The target is methylmalonyl-CoA epimerase from Bacillales, possibly just one domain of it.

Target sequence: MTITIHKLDHIAIIVENLEKALLPYTEALGLIHTPIEYIESHQVRVTFIPLGQTQIELIEPLNSHGKLARFLQKTGGGLHHVAIEVANIEDSIRDLQTHGIEMNNSHPQPGAQGSLVAFTKRRSFDGVIIELIQKHS

Starting binder, the first incumbent: SELEKEIEKIIEKPSPEVKKLFKKMLKYIEKDEFEKAAEILKKIPKKDRSKQMYDILFVVSKKKFPNKSKDEIKDIVIKLVALFNLLLQ

The predicted pose of the binder on its target:
């Protein structure tokens, strides 16, 4: 069974403050970003920098004791995960597990806009979490 | 025009030259002439581009597609931003 990959969907970078983190993107690179949005369920602020078929996602954890807040405290921020769009997330999870890849969740979870998502643990990818995303088709 | 008035509300205290550039760019966006719009946008300082550009594209897109939902308009605007970010190189 072969995983069908559609694209690099986004990369996610954890930052201390979105307004400060955006300055190099906007003032040095001249890039346009989406409005900063507050996501109450995850206690974060987020913004995207769309680029071609992919996006840079900047995430600021707020008053949270979750994994992202601990990542920020432990590392000072930076690249957290890379999201890869796949045609079939259940087949993809099964194939990764057959190759010995540890999954943070072995069953798909709801994601944004009706998507299904699953995350690897970081060990198999040199400290980077891979997010699998299956979009609503 | 009403569209120009809405855009002027989005642009915070622009110089007369920046205001003129945004108005010219708007005419190209309305005609889907995005490469010409990007050439105008390049004349605007980088610090002035990104804060307002998403909102400008949203207002223009809502006018062009008045029957589309807010989420559908957001999807269109994200694709336009992605296009402009490539064209601005």
């Amino acid at each position: 069974m072969t995983i069908t990959i559609h694209k690099l969907d986004h990369i996610a970078i954890i930052v201390e403050n979105l307004e400060k983190a955006l300055l190099p993107y906007t003032e040095a690179l001249g890039l346009i970003h989406t409005p900063i949005e507050y996501i109450e369920s995850h206690q974060v602020r987020v913004t995207f920098i769309p680029l071609g078929q992919t996006q840079i996602e900047l995430i600021e954890p707020l008053n949270s004791h979750g994994k992202l807040a601990r990542f920020l405290q432990k590392t000072g921020g930076g690249l957290h995960h890379v999201a890869i769009e796949v045609a079939n997330i259940e087949d993809s999870i099964r194939d990764l597990q057959t190759h010995g890849i540890e999954m943070n969740n072995s069953h798909p979870q709801p994601g944004a806009q009706g998507s299904l998502v699953a995350f690897t643990k970081r060990r198999s990818f040199d400290g980077v979490i891979i997010e699998l995303i299956q979009k609503h088709s | 025009s009403e569209l120009e008035k809405e855009i002027e509300k989005i642009i915070e205290k622009p110089s007369p030259e920046v205001k003129k550039l945004f108005k010219k760019m708007l005419k190209y966006i309305e005609k889907d002439e995005f490469e010409k719009a990007a050439e105008i946008l390049k004349k605007i300082p980088k610090k002035d581009r990104s804060k307002q550009m998403y909102d400008i594209l949203f207002v223009v897109s809502k006018k062009k597609f008045p029957n589309k939902s807010k989420d559908e308009i957001k999807d269109i605007v994200i694709k336009l931003v992605a296009l402009f970010n490539l064209l601005l190189q």

None of what follows has been tested at the bench; structures and outcomes alike are computed predictions.

### Mutant 1

Basically, lysine 47 to isoleucine plus serine 50 to alanine pushes predicted binding nowhere, so the incumbent stays. Both positions are on the binder's helix 4. Lys47 only grazes the target's Glu27, and Ile47 does little more, grazing Thr26 and Glu27. Ser50 rests on the target's Thr26, and so does Ala50. Neither original side chain has a polar bond to the target here, which probably explains why little is lost.

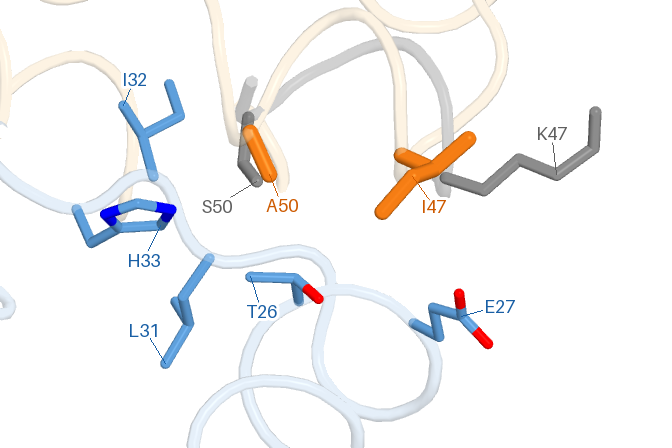
Serine 50 to alanine and lysine 47 to isoleucine near target residues Thr26, Glu27, Leu31, Ile32 and His33; old side chains are gray, new ones orange, and the target blue. Only one of the repeated predictions is pictured each time, with dashes for its possible hydrogen bonds; a bond that most other predictions lack is treated as absent in the text.

### Mutant 2

Summary line: lysine 46 to asparagine, isoleucine 78 to asparagine, alanine 82 to tryptophan, and predicted binding to the target. Direction: sharply downward. The incumbent stays. In it, Lys46 on helix 4 hydrogen-bonds to the backbone of the target's Ala28 and lies against Gly30. On helix 5, Ile78 covers Pro50, while Ala82 fits against Pro50, Leu51 and Gly52. With the mutations, the model finds no dependable placement for the binder. A polar side chain on greasy Pro50 and a bulky one in alanine's place are both plausible culprits, but they arrive together.

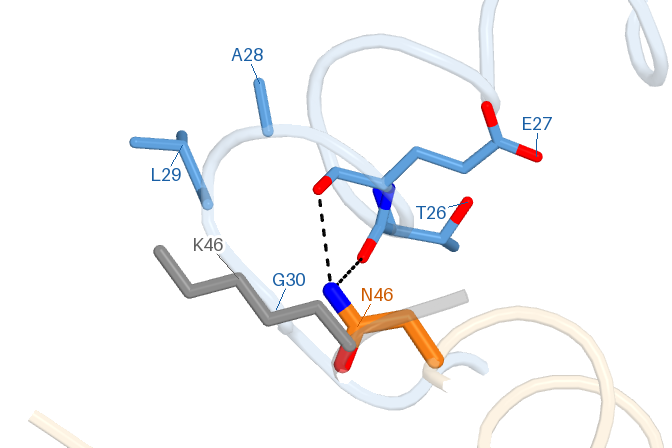
Lysine 46 to asparagine beside target residues Thr26, Glu27, Ala28, Leu29 and Gly30.

### Mutant 3

Looking at isoleucine 29 to valine, alanine 82 to glycine and leucine 86 to glutamate, the predicted binding verdict is neutral, and the incumbent stays. Residue 29, on helix 2, has no steady target contact either way. Gly82 gives up alanine's packing on Pro50, Leu51 and Gly52 but gains a backbone-to-backbone hydrogen bond with Gly52. Leu86, further along helix 5, packs on Gly52; Glu86 still does, and its side chain also bonds to that glycine's backbone. Perhaps the new polar contacts offset the lost packing.

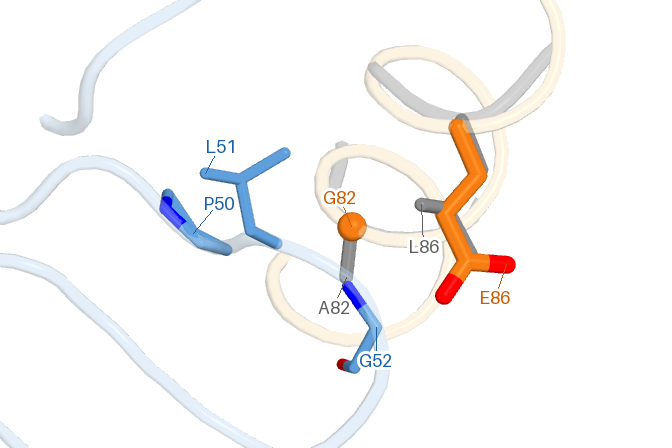
Alanine 82 to glycine and leucine 86 to glutamate beside target residues Pro50, Leu51 and Gly52.

### Mutant 4

Basically, serine 50 to glutamate, alanine 82 to asparagine and leucine 86 to histidine together push predicted binding sharply downward. The incumbent stays. Before, Ser50 sits on Thr26, Ala82 on Pro50, Leu51 and Gly52, and Leu86 on Gly52. Afterward the modelled complex is unreliable, so there are no new contacts to read. Larger, more polar side chains replace small or greasy ones at all three sites, which may be the trouble, though nothing here separates them.

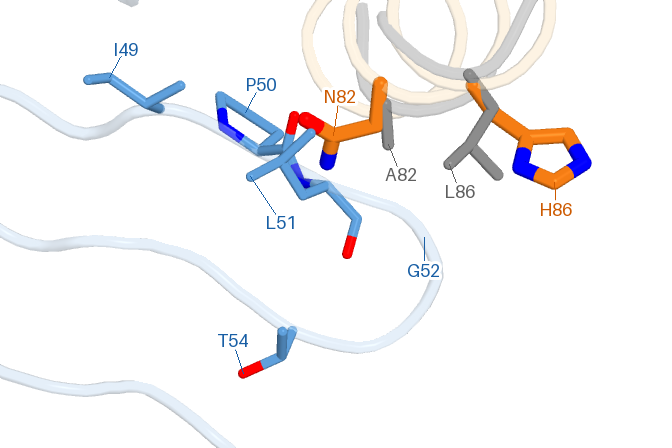
Alanine 82 to asparagine and leucine 86 to histidine, laid onto the earlier design's pose, near target residues Ile49, Pro50, Leu51, Gly52 and Thr54.

### Mutant 5

Summary line: lysine 46 to leucine, tyrosine 54 to tryptophan, and predicted binding to the target. Direction: none. The incumbent stays. Leu46 loses lysine's hydrogen bond to the Ala28 backbone but packs on Glu27 and Gly30. Trp54, on the same helix, keeps tyrosine's contacts with the target's Thr34 and Pro35, as one flat aromatic ring system replacing another well might. At the binder's far end, Gln89 picks up a hydrogen bond to the Leu29 backbone, which may help balance the books.

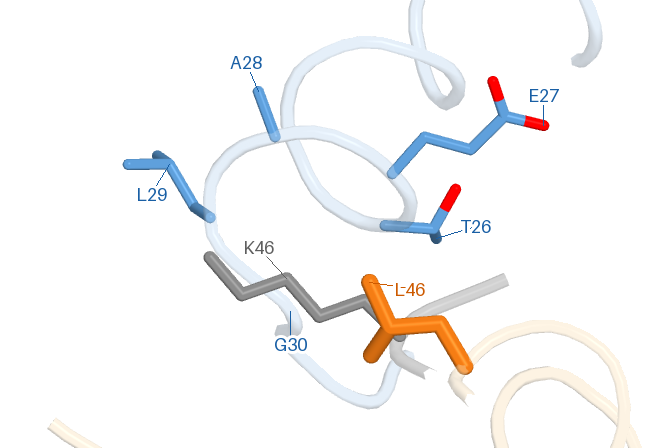
Lysine 46 to leucine beside target residues Thr26, Glu27, Ala28, Leu29 and Gly30.

### Mutant 6

Looking at arginine 49 to histidine and phenylalanine 84 to threonine, the predicted binding verdict is strongly unfavorable, and the incumbent stays. That is a surprise from the contacts alone: Arg49 on helix 4 only brushes Gly30, and Phe84 on helix 5 only brushes Ile32. Yet the mutant has no trustworthy pose. Phe84 could matter more inside the binder than at the target, since threonine is much smaller and more polar, but the contacts can't show that.

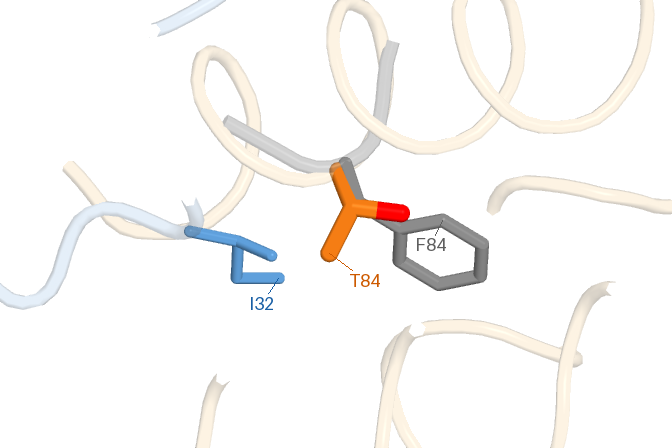
Phenylalanine 84 to threonine beside the target's Ile32.

### Mutant 7

Basically, lysine 46 to arginine plus valine 81 to isoleucine pushes predicted binding upward, and this mutant becomes the incumbent. Arg46 now lies along Thr26, Glu27 and Gly30, and its side chain hydrogen-bonds to the Glu27 backbone. Ile81, on helix 5, keeps valine's contacts with Ile32 and Pro50. Nearby, Arg49 packs on Ile32, and Ser50 packs on His33 and hydrogen-bonds to its backbone. Arginine's positive charge probably suits a site beside acidic Glu27, but the two mutations share the credit.

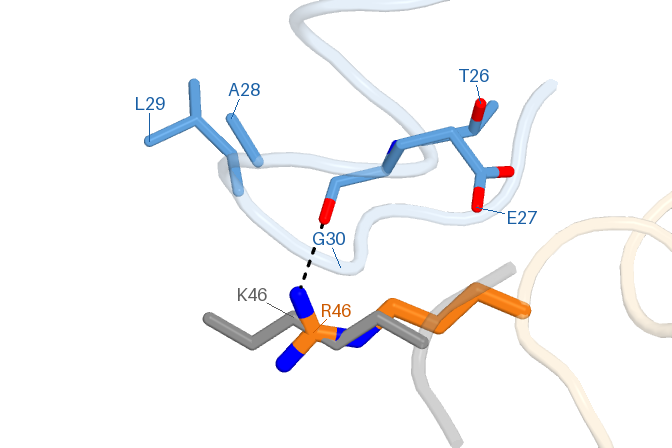
Lysine 46 to arginine beside target residues Thr26, Glu27, Ala28, Leu29 and Gly30.

### Mutant 8

Summary line: arginine 46 to glutamine, lysine 47 to leucine, and predicted binding to the target. Direction: downward. The incumbent stays. Gln46 merely skims Thr26, Glu27 and Gly30, and the bond to the Glu27 backbone is gone. Lys47's own backbone had been hydrogen-bonded to Glu27; Leu47 has no steady contact. Arg49 also leaves Ile32, while Leu86 gains Leu51. Two positive charges vanish beside Glu27, a likely part of the cost.

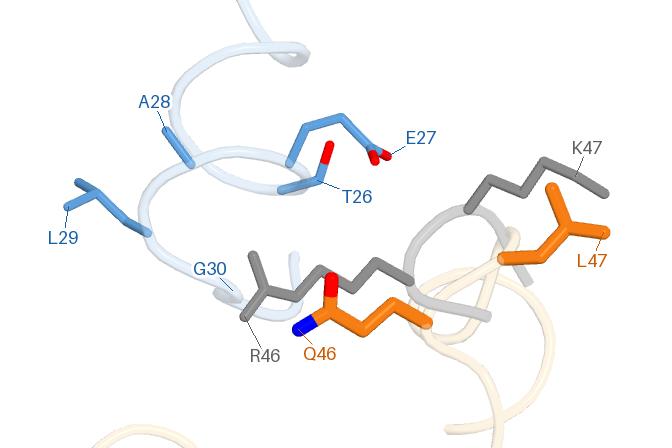
Arginine 46 to glutamine and lysine 47 to leucine beside target residues Thr26, Glu27, Ala28, Leu29 and Gly30.

### Mutant 9

Looking at isoleucine 29 to valine, aspartate 55 to tyrosine and aspartate 71 to glutamate, the predicted binding verdict is favorable, and this mutant takes over as the incumbent. Asp55, on helix 4, has no steady target contact; Tyr55 packs on Pro35. Residue 29 stays out of contact, and at the start of helix 5, Glu71 touches Gln113 less than Asp71 did. Arg46 loses its packing on Thr26, and Ser50 its packing on Ile32. An aromatic ring against a proline is a sensible gain, and Tyr55 is the only mutated residue to add a contact, but no mutant tests it alone.

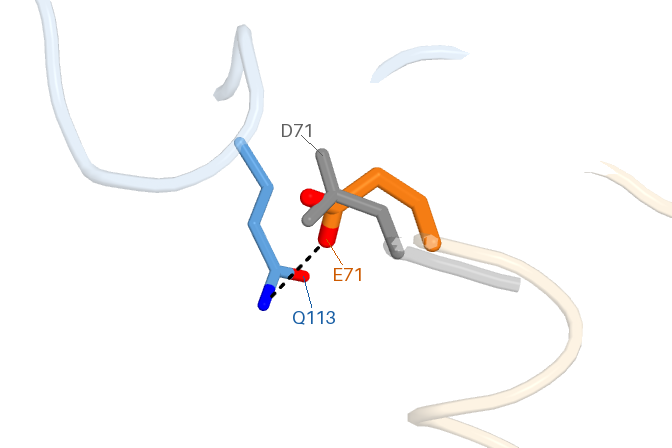
Aspartate 71 to glutamate beside the target's Gln113.

### Mutant 10

Basically, serine 50 to phenylalanine plus methionine 53 to valine pushes predicted binding sharply downward. The incumbent stays. Phe50 packs on Thr26 and His33 but cannot replace serine's side-chain hydrogen bond to the His33 backbone. Val53, one turn along helix 4, still reaches Ile32, as methionine did. Arg49 loses Ile32, and Ala82 gains Gly52. The lost bond and the added bulk at position 50 may both hurt; the shorter side chain at 53 can't be ruled out.

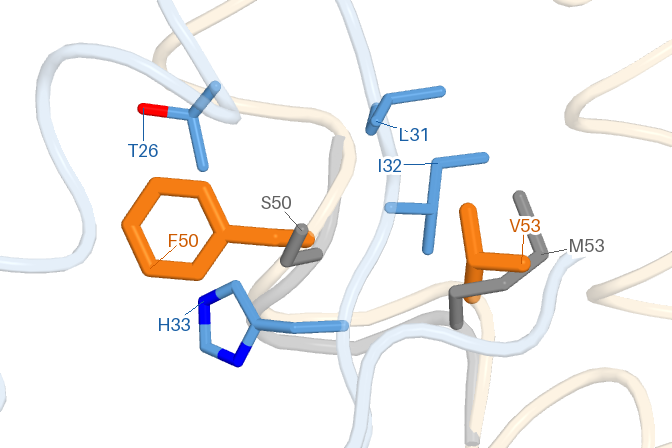
Serine 50 to phenylalanine and methionine 53 to valine near target residues Thr26, Leu31, Ile32 and His33.

### Mutant 11

Summary line: leucine 3 to methionine, isoleucine 78 to threonine, isoleucine 81 to valine, and predicted binding to the target. Direction: downward. The incumbent stays. Residue 3, on helix 1, never steadily touches the target. Thr78 keeps Pro50 but loses Gln55, while Val81 keeps both Ile32 and Pro50. Ser50 shifts from His33 to Thr26, losing its hydrogen bond; Arg49 leaves Ile32, and Tyr54 gains Thr34. Smaller side chains at 78 and 81 probably fill the greasy patch less well.

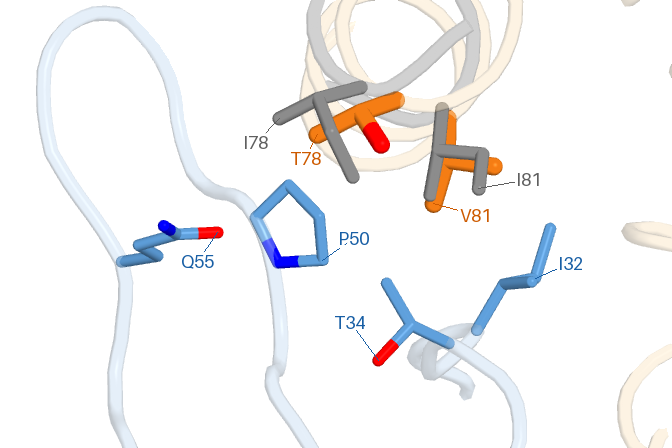
Isoleucine 81 to valine and isoleucine 78 to threonine near target residues Ile32, Thr34, Pro50 and Gln55.

### Mutant 12

Looking at serine 50 to alanine and isoleucine 81 to valine, the predicted binding verdict is strongly unfavorable, and the incumbent stays. Ser50 has its hydrogen bond to the His33 backbone to lose, and alanine's side chain cannot make one. Ile81 covers Ile32 and Pro50. The mutant's pose is too uncertain to say what replaces these contacts. Recall that alanine 50 looked harmless in the first mutant, when serine had no such bond.

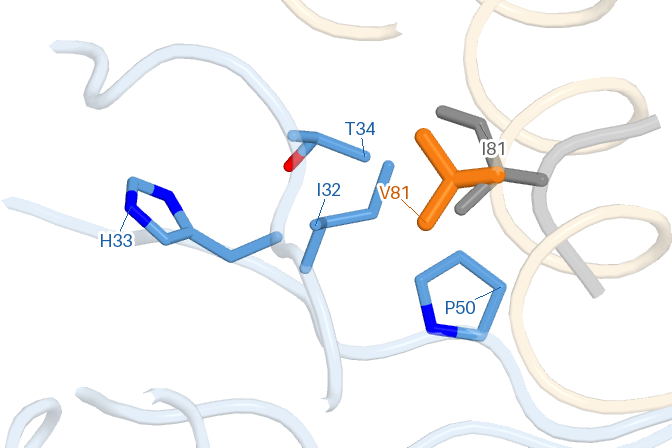
Isoleucine 81 to valine near target residues Ile32, His33, Thr34 and Pro50.

### Mutant 13

Basically, leucine 41 to phenylalanine, isoleucine 81 to valine and glutamine 89 to glutamate push predicted binding sharply downward. The incumbent stays. Phe41, on helix 3, packs on Ile32, which leucine only grazed. Val81 keeps its two contacts. Glu89, in the tail, drops glutamine's faint touch on Leu29 and Leu31, while Arg49 and Leu88 both lose Ile32. Perhaps the larger ring at 41 crowds these neighbors off Ile32, but the contacts don't settle it.

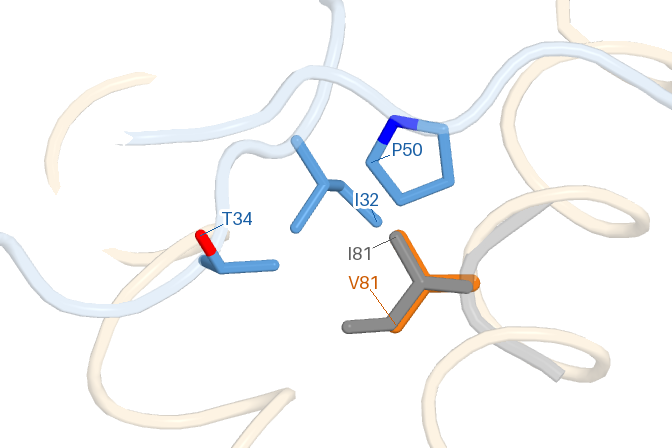
Isoleucine 81 to valine near target residues Ile32, Thr34 and Pro50.

### Mutant 14

Summary line: serine 50 to alanine, isoleucine 78 to threonine, isoleucine 81 to valine, and predicted binding to the target. Direction: downward. The incumbent stays. Ala50 sits on Thr26, without serine's His33 contacts. Thr78 holds Pro50 but not Gln55, and Val81 keeps Ile32 and Pro50. Tyr54 gains Thr34; Arg49 loses Ile32. The missing hydrogen bond is a likely cost. Why this falls less far than the same changes at 50 and 81 without threonine 78, the contacts don't explain.

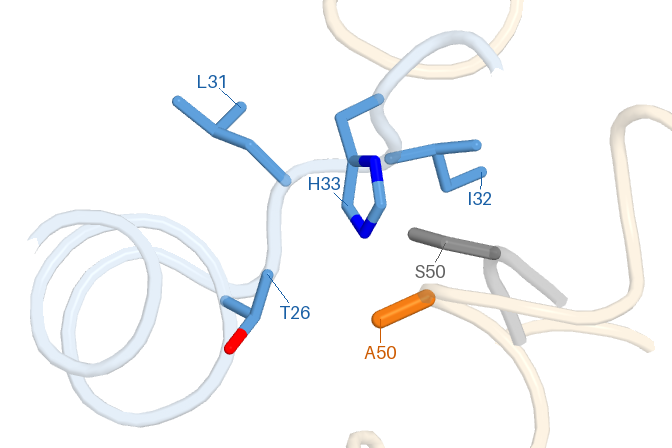
Serine 50 to alanine near target residues Thr26, Leu31, Ile32 and His33.

### Mutant 15

Looking at phenylalanine 84 to tyrosine and leucine 88 to phenylalanine, the predicted binding verdict is strongly unfavorable, and the incumbent stays. The two helix 5 residues trade roles: Tyr84 now packs on Ile32, where Phe84 had no steady contact, while Phe88 loses leucine's hold on that same residue. Ala82 gains Gly52, but Arg46 loses its hydrogen bond to the Ala28 backbone. That lost bond may contribute, though the contacts hardly account for so large a drop.

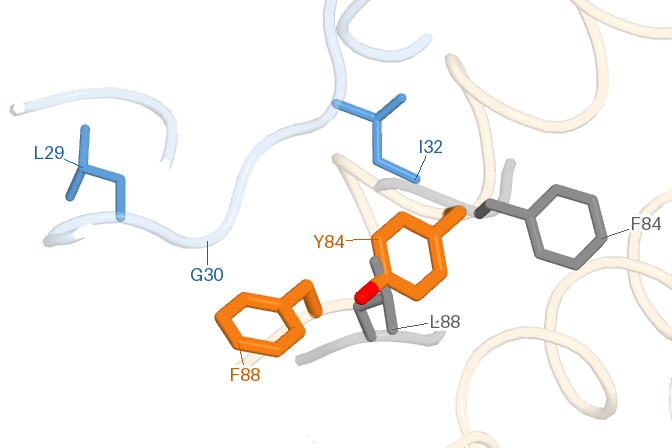
Leucine 88 to phenylalanine and phenylalanine 84 to tyrosine near target residues Leu29, Gly30 and Ile32.

### Mutant 16

Basically, lysine 47 to methionine plus serine 50 to valine pushes predicted binding sharply downward. The incumbent stays. Lys47 bonds to Glu27 through its backbone, and Ser50 bonds through its side chain to the His33 backbone. The mutant has no believable pose to compare. Valine cannot make serine's side-chain bond, and methionine removes a positive charge near Glu27; either could matter.

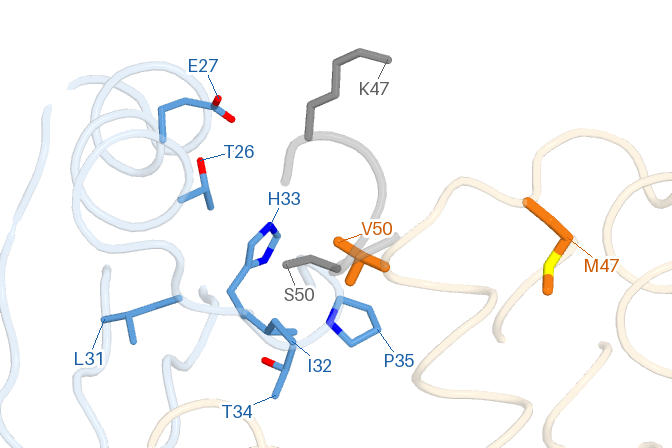
Serine 50 to valine and lysine 47 to methionine near target residues Thr26, Glu27, Leu31, Ile32, His33, Thr34 and Pro35.

### Mutant 17

Summary line: arginine 46 to leucine, lysine 47 to asparagine, alanine 82 to valine, and predicted binding to the target. Direction: sharply downward. The incumbent stays. Arg46 bonds to the backbones of Glu27 and Ala28 and packs on Glu27 and Gly30; Lys47's backbone also bonds to Glu27, and Ala82 sits on Pro50. None of this can be traced reliably in the mutant. Losing both positive charges near Glu27 is a likely cost, with valine's extra bulk another candidate.

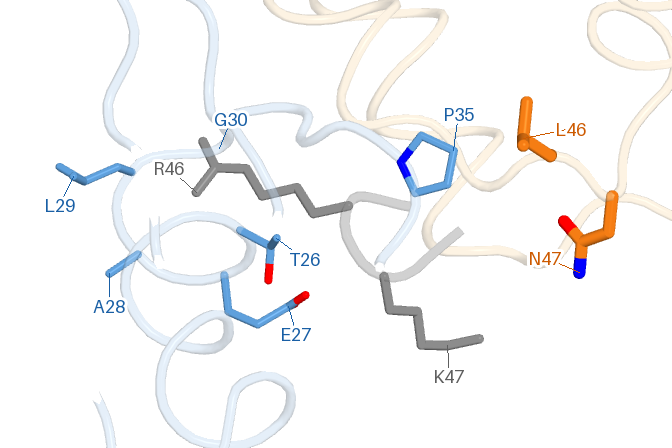
Arginine 46 to leucine and lysine 47 to asparagine, laid onto the earlier design's pose, near target residues Thr26, Glu27, Ala28, Leu29, Gly30 and Pro35.

### Mutant 18

Looking at lysine 74 to leucine, isoleucine 81 to tyrosine and phenylalanine 84 to valine, the predicted binding verdict is strongly unfavorable, and the incumbent stays. Only Ile81 steadily touches the target, on Ile32 and Pro50; residues 74 and 84 do not. The mutant's modelled pose cannot be relied on. Tyrosine is bulkier and more polar than isoleucine, so it may fit this greasy spot poorly, but the other two changes could contribute.

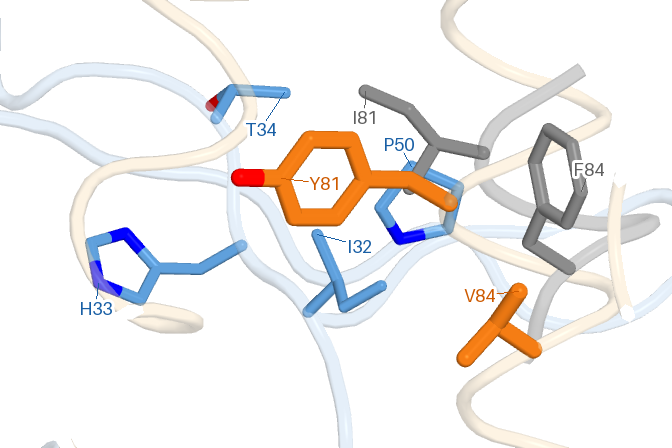
Isoleucine 81 to tyrosine and phenylalanine 84 to valine, laid onto the earlier design's pose, near target residues Ile32, His33, Thr34 and Pro50.

### Where the incumbent ends up

The overall best is mutant 9, predicted to bind far better than the start, with a confidently modelled interface. It carries five mutations: isoleucine 29 to valine, lysine 46 to arginine, aspartate 55 to tyrosine, aspartate 71 to glutamate and valine 81 to isoleucine.

Final binder sequence: SELEKEIEKIIEKPSPEVKKLFKKMLKYVEKDEFEKAAEILKKIPRKDRSKQMYYILFVVSKKKFPNKSKEEIKDIVIKLIALFNLLLQ

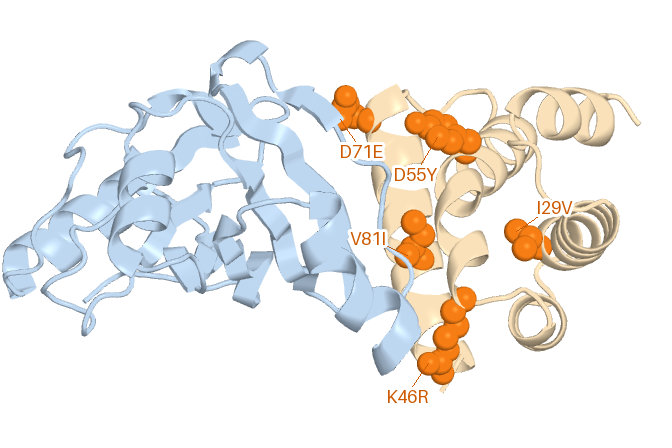
The whole final complex, with the target pale blue, the binder pale orange, and the side chains that differ from the start as orange spheres.

### What this target wants from a binder

The predictions favor two binder helices working side by side. On helix 4, position 46 wants a long, positively charged side chain beside Glu27, and arginine appears in the best design. Leucine there was neutral early on, so the charge is helpful rather than proven essential. Lysine is the safer choice at 47 once Arg46 is in place: leucine, methionine and asparagine all came with losses, always alongside other changes.

Position 50 favors serine, small and able to hydrogen-bond to the His33 backbone. Alanine costs nothing until that bond exists; afterward, every replacement tried sits in a weaker mutant. Positions 54 and 55 suit aromatic rings against Pro35.

On helix 5, positions 78 and 81 want greasy side chains over Pro50, with Ile81 also covering Ile32. Isoleucine looks better than valine at 81, though valine was never tried there alone. Position 82 wants to stay small: glycine was tolerated, while asparagine, valine and tryptophan appeared only in mutants that fell sharply. Asn85, never mutated, bonds to the backbones of Ile32 and Pro50 and is worth keeping. So is Phe84, since all three mutants that changed it did far worse, for reasons the contacts leave open.

What to avoid, then, is bulk at 50 or 82, polar side chains over Pro50, and stripping positive charge from beside Glu27.